Fitting a nanobody to a deazaflavin-dependent oxidoreductase

How do you bind a surface that mixes exposed backbone, opposite charges and large aromatic rings? Polar groups that give up water need new partners, while the rings need something shaped to lie against them. That is the problem posed by this site on a nitroreductase family deazaflavin-dependent oxidoreductase from Intrasporangiaceae, and our binder is a 116-residue nanobody. None of these designs has been made or tested; structures and binding effects alike are predictions.

Target sequence: MDVTDLRPTGSCELTTTGRRSGAGRRIEIWYVVVDGEVVVTGTPGRRDWLANLRADPRARLHLTGPERDVDVVATEVTDPAARRALVREIWRVQPWYSRQGHSLDSWVARAPIVTLRRAESRAA

Starting nanobody: EVQLVESGGGLVQPGRSLTLSCAASGFDIDFMVVGWYRQAPGKQRELVAAIASSGTRYADSVKGRFTISRDNAKNSIYLQMNSLRPEDTALYYCAAGLESDHPGYWGQGTQVTVSS

Co-folded model of the target and the binder:
Amino acid sequence: MDVTDLRPTGSCELTTTGRRSGAGRRIEIWYVVVDGEVVVTGTPGRRDWLANLRADPRARLHLTGPERDVDVVATEVTDPAARRALVREIWRVQPWYSRQGHSLDSWVARAPIVTLRRAESRAA
Amino acid sequence: EVQLVESGGGLVQPGRSLTLSCAASGFDIDFMVVGWYRQAPGKQRELVAAIASSGTRYADSVKGRFTISRDNAKNSIYLQMNSLRPEDTALYYCAAGLESDHPGYWGQGTQVTVSS
């Protein structure tokens, strides 16, 4: 995904496929750009959007300024060493995450962390 | 010190209006995802309305009746509730964070009771 036009972190919307309903589930969320990858994450704990992405990794990222929609594929980051390195970068880019009362170890163990990559250019 | 303080709740008759206010301190709401959530007894807390720079979103049950807004100069968030119904009875929370479905900061809640 070309991130040259994105701020290092910002507000966006994400549409996932509801794992029970099959309907689009659109939420407001922040992204963080780390090493040229778009990352969505949150404090340790369960997330419906992660459960949806585990069932169907296809999603749509809704960006502003300028407005555009990007079809993406989510990859969950599961390796503990990779998660630790990424959490450190996430905290550096968006310090708000580090101030929510959760240790680095808790984030490595339980934070939802996915990367979003542009879906391959294929006709619908 | 981070605080969100709701006000404006009360007892009202069906069909009437209320405005909820939420004053934030210790952080700026300007770039956050902020919203109103409600919890009726025995039910899960649900999103009522959210506002972020990326847009606004409303629960289907309140579309056309409720309007979320914010005043960045006052660091405050509002919920205008029109055409209130008994099923709108709930404890209403203001919340802020970086995702609408899992806010980081919560207020204490203000009770809205709609009863004839």

Numbering runs sequentially along each chain, without an antibody scheme. In the starting model, the nanobody's third binding loop, CDR3, follows a target strand containing E28, I29 and W30, and also reaches target R47, W49 and W96. CDR1 meets the same strand and W96, while CDR2 touches target S11, C12, R26 and E28. Every substitution is in the nanobody, and each variant is compared with the working design, the best one so far.

1. E99->Q in CDR3 makes predicted binding much weaker. The original glutamate lies against target I29, forms a salt bridge with target R47 and hydrogen-bonds to target W49. Glutamine has nearly the same shape but no charge, which suggests that the charge matters here. The variant cannot be placed reliably on the target, so its contacts are unknown.

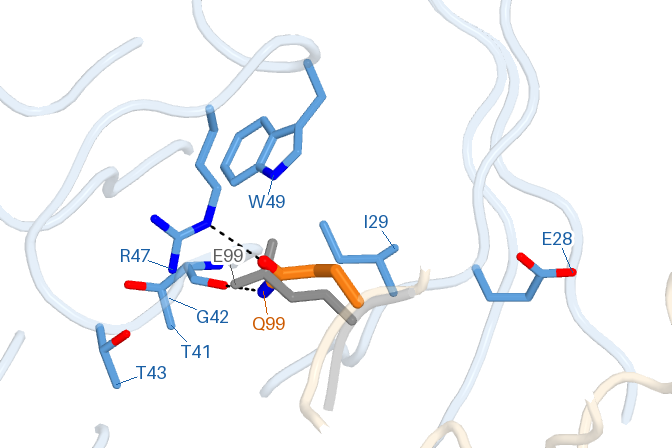
E99->Q, with the old side chain in gray, the new one in orange and target residues, including I29, R47 and W49, in blue. Dashes in these pictures mark polar contacts in a single prediction; the description keeps to bonds found in a majority of the models.

2. With A52->L in CDR2 and H102->Y and P103->L in CDR3, predicted binding is reduced. L52 reaches target E28, and Y102 still touches target R47 but lacks the histidine's hydrogen bond. Position 103 has no lasting contact either way. Nanobody S53 gains hydrogen bonding to target E28, while nanobody S54 leaves target S11 and C12. The losses may outweigh the gains, but no single substitution can be blamed.

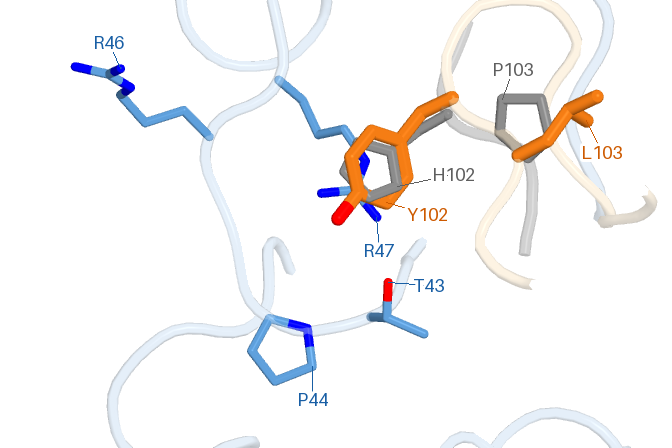
H102->Y and P103->L beside target T43, P44, R46 and R47.

3. Y105->N in CDR3 is predicted to destabilize the complex greatly. Tyrosine both rests against target W96 and hydrogen-bonds to it, and the shorter asparagine keeps the contact without the bond. The nanobody also shifts, its S54 losing touch with target S11 and C12. The tyrosine's reach and broad ring probably help set the binding orientation.

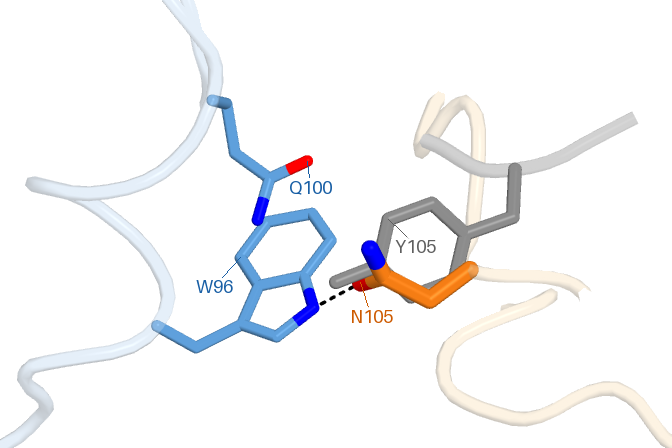
Y105->N with target W96 and Q100.

4. Combining A50->K, S54->T and G104->Y gives far weaker predicted binding. In the working design, A50 only grazes target E28, S54 sits against target S11 and C12, and G104 brushes target W96. Large side chains in place of alanine and glycine could crowd the interface, but there is no trustworthy model of this complex to settle the cause.

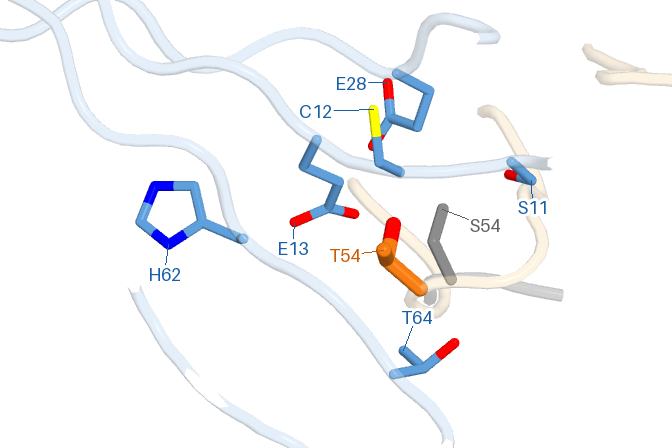
S54->T, overlaid on the working design's pose, near target S11, C12 and E28.

5. R57->F in CDR2 sharply reduces predicted binding. The arginine hydrogen-bonds to the backbone of target R26 and pairs with the negative charge of target E28. Phenylalanine can do neither, and the variant has no dependable placement. This patch seems to need polar partners that a hydrocarbon ring cannot supply.

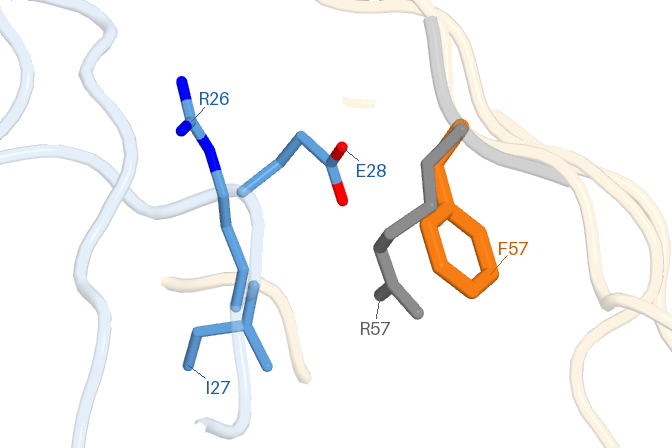
R57->F, overlaid on the working design's pose, with target R26, I27 and E28.

6. After S54->I in CDR2, predicted binding is essentially unchanged. Serine touches target S11 and C12, whereas isoleucine spreads across target C12, E13, H62, L63 and T64. The wider contact brings no clear benefit, perhaps because covering partly polar surface with a hydrophobic group has a cost. The working design keeps serine.

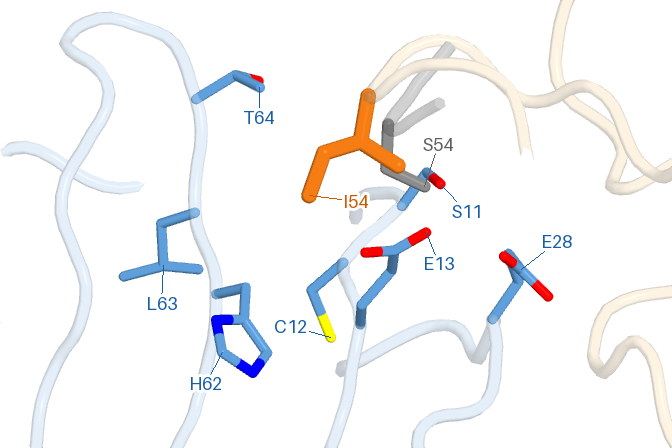
S54->I among target S11, C12, E13, H62, L63 and T64.

7. T56->I, D101->R and Y105->P together leave predicted binding much weaker. Beforehand, T56 skims target E28, D101 touches target I27 and Y105 engages target W96. No reliable arrangement emerges afterward. Losing the tyrosine is a plausible cause, given variant 3, though the charge reversal at 101 or the new isoleucine could also contribute.

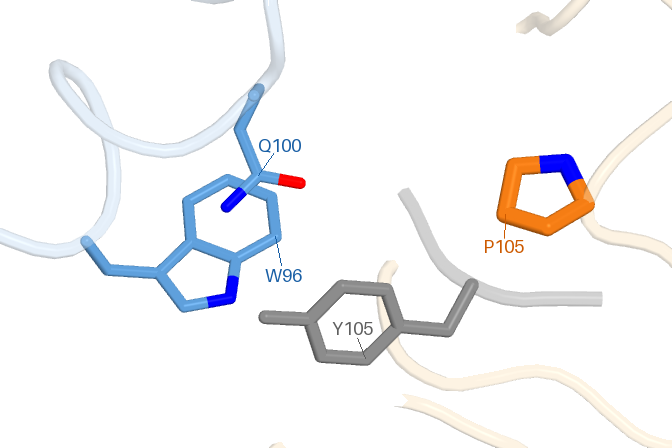
Y105->P, overlaid on the working design's pose, beside target W96 and Q100.

8. F31->Y in CDR1 leaves predicted binding about the same. Both residues lie against target W30 and make a backbone hydrogen bond to it, so the added hydroxyl appears to find no useful partner. Nanobody D101 loses its contact with target I27. The substitution is not kept.

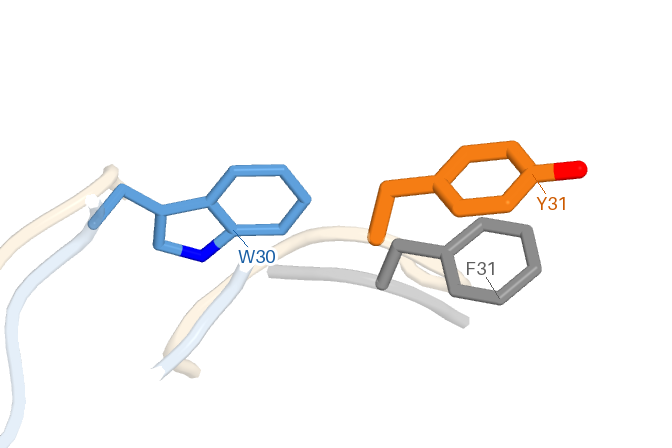
F31->Y next to target W30.

9. With V33->I in CDR1, predicted binding is stronger. Valine touches only target E28, while isoleucine, one carbon larger, extends along the strand to I29 and W30. This fuller fit may more than repay the packing lost between nanobody F31 and target W30, and between nanobody D101 and target I27. The variant becomes the working design.

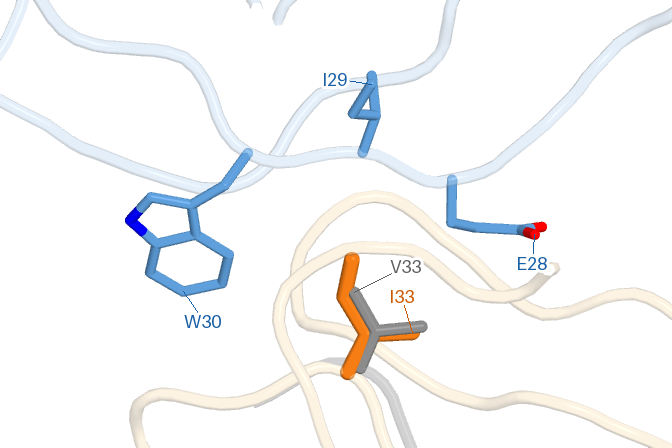
V33->I against target E28, I29 and W30.

10. L98->P in CDR3 is predicted to stabilize the complex. Proline gives up leucine's contact with target Q94 but stays against the rings of target W30, W96 and Y97. The backbone hydrogen bond with W30 survives, as proline can still accept one through its carbonyl. That tryptophan also gains a backbone hydrogen bond from nanobody F31 and packing from nanobody M32. Proline's rigidity may hold the loop in a suitable shape, and it joins I33 in the working design.

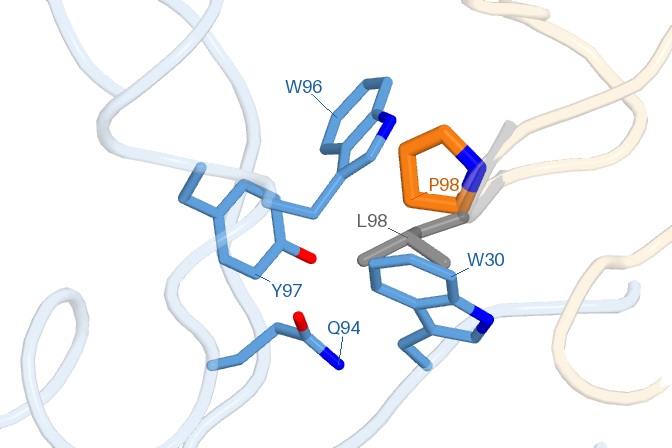
L98->P with target W30, Q94, W96 and Y97.

11. The combination of R57->K, S100->Y and H102->W greatly reduces predicted binding. In the working design, R57 forms a salt bridge with target E28, S100 hydrogen-bonds to that residue's backbone and side chain, and H102 hydrogen-bonds to target R47. Bulky rings might disrupt this close polar network, but the variant's placement is too uncertain to tell which change is responsible.

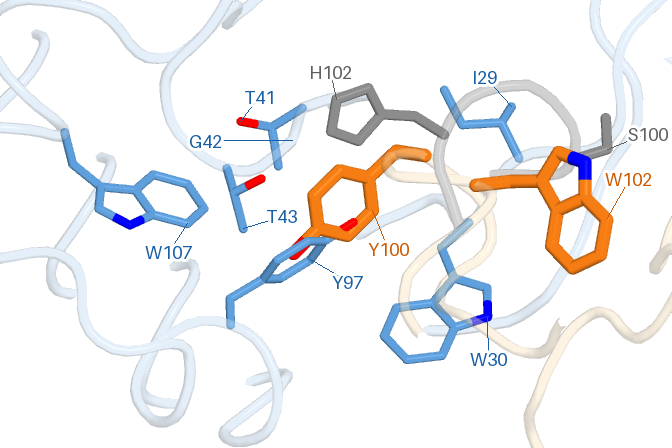
S100->Y and H102->W, overlaid on the working design's pose, with target residues including I29, W30, T41 and Y97.

12. With I33->V, S53->R and G104->D, predicted binding is improved. The restored valine touches only target E28, R53 merely brushes target S11, and D104 now rests against target W96, which glycine hardly reached. Nanobody S54 gains hydrogen bonds to target S11 and the C12 backbone, although target E28 loses its salt bridge with nanobody R57 and a hydrogen bond from nanobody S100. The benefit may come from D104 or the resettled CDR2, but these effects cannot be separated. All three substitutions carry forward.

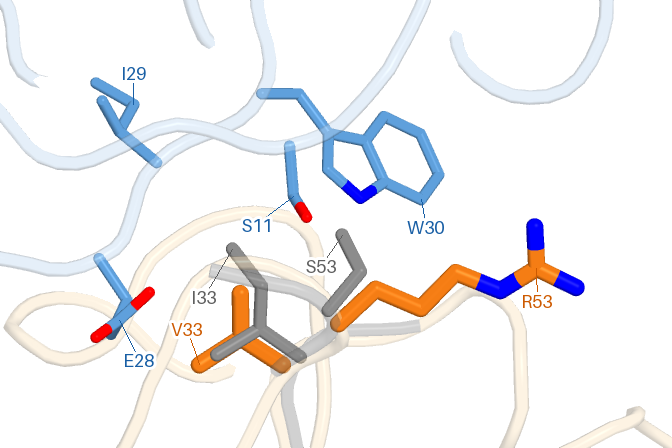
I33->V and S53->R with target S11, E28, I29 and W30.

13. S100->R in CDR3 makes predicted binding far weaker. Arginine keeps the backbone pairing with target E28 and adds a salt bridge to it, plus a hydrogen bond to the backbone of target R26. However, serine's additional bond to the E28 backbone disappears, as does the bond from nanobody S54 to E28. A small residue seems to suit this spot better, even when a large one finds attractive contacts.

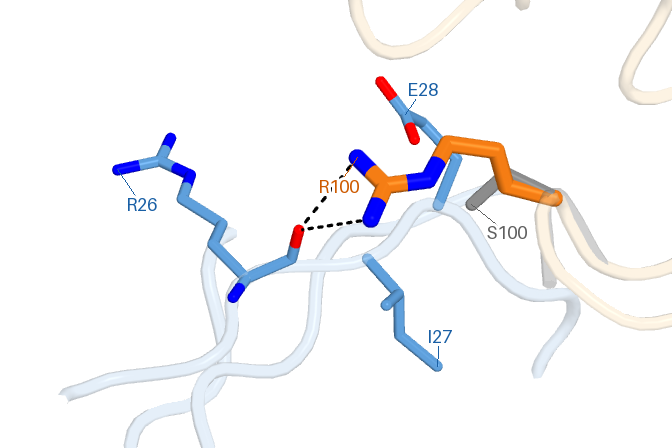
S100->R alongside target R26, I27 and E28.

14. E99->R is predicted to destabilize the complex severely. It puts a positive charge where glutamate paired with target R47 and hydrogen-bonded to target W49, and no convincing bound structure results. Repulsion may contribute, but neutral glutamine also fares badly, so the simplest shared explanation is the missing negative charge.

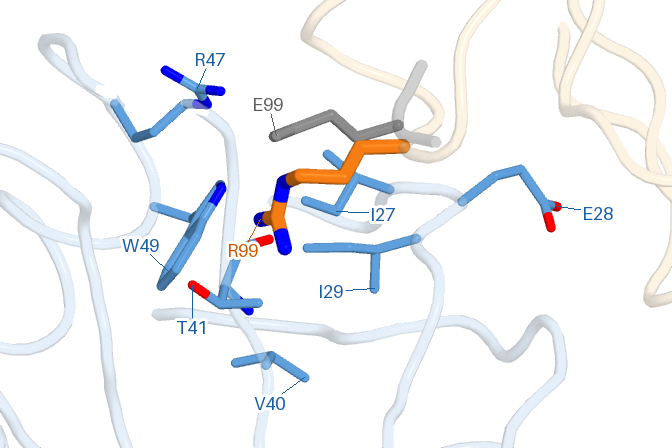
E99->R, overlaid on the working design's pose, near target I29, R47 and W49.

15. After G55->N in CDR2, predicted binding is much reduced. Glycine scarcely meets target E13 and E28. Asparagine makes fuller contact with E13, but neighboring nanobody S54 loses its hydrogen bonds to target S11 and C12. Glycine allows backbone shapes that most residues resist, and the loop may need that freedom to position S54.

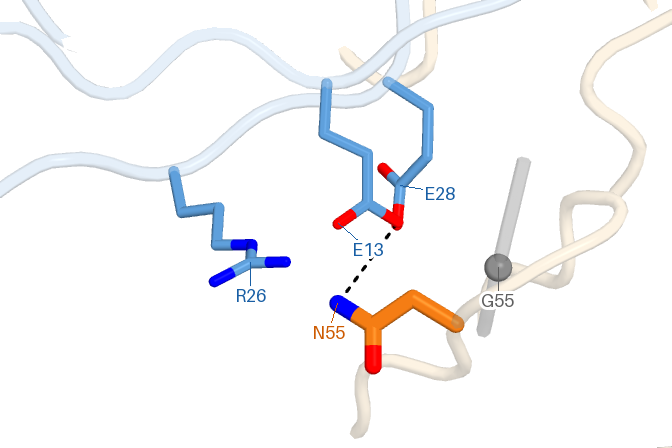
G55->N near target E13, R26 and E28.

16. P98->L, a return to the starting residue, weakens predicted binding. Leucine recovers the contact with target Q94, and nanobody Y105 gains packing against target Q100. Yet target W30 loses the hydrogen bond from nanobody F31 and the packing from nanobody M32. This mirrors variant 10 and supports the idea that proline helps CDR1 settle around W30, so P98 stays.

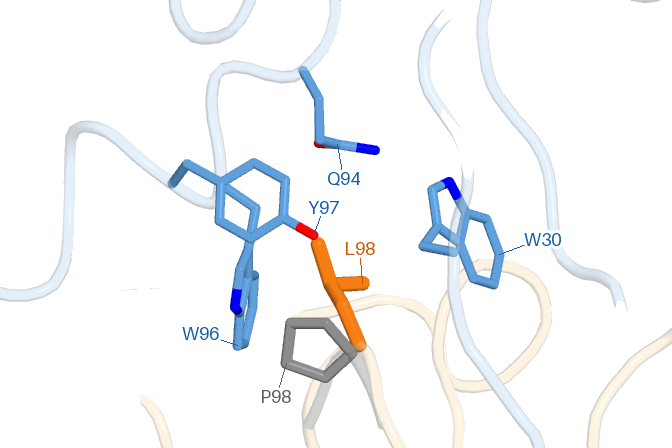
P98->L with target W30, Q94, W96 and Y97.

The best design overall is variant 12, whose predicted binding is much stronger than the starting nanobody's and whose interface is modelled with confidence. It differs from the start by S53->R, L98->P and G104->D.

Final nanobody: EVQLVESGGGLVQPGRSLTLSCAASGFDIDFMVVGWYRQAPGKQRELVAAIARSGTRYADSVKGRFTISRDNAKNSIYLQMNSLRPEDTALYYCAAGPESDHPDYWGQGTQVTVSS

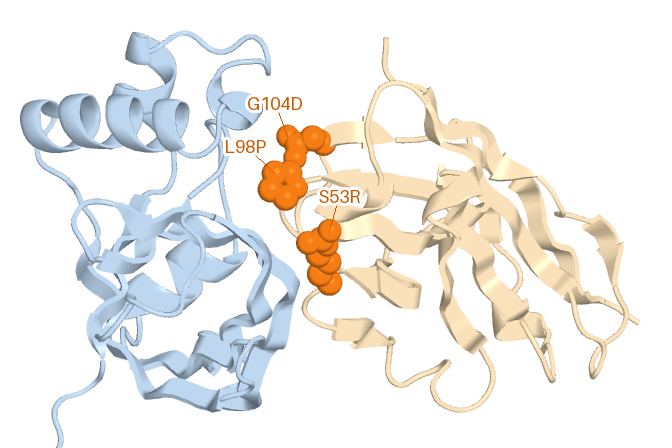
The final complex, with the target in pale blue, the nanobody in pale orange and side chains that differ from the start as orange spheres.

The predictions favor a binder that pairs its backbone with the target strand at E28 and W30, using a compact serine at nanobody position 100 and a proline at 98. They favor a negative charge at 99, facing target R47 and W49, and a tyrosine at 105 against target W96. In CDR2, the preferred pattern is arginine at 57, beside target R26 and E28, with glycine at 55. Nanobody R53 and D104 belong to the best combination, though neither is assessed alone.

There is some latitude elsewhere: in the starting nanobody, tyrosine at 31 or isoleucine at 54 makes little difference, and isoleucine at 33 improves predicted binding, although the best design has valine. The models argue against removing the charge at 99, putting a hydrophobic ring at 57, shrinking 105 or enlarging 55 or 100. On this surface, a new contact tends not to pay when it costs the hydrogen bonds around it.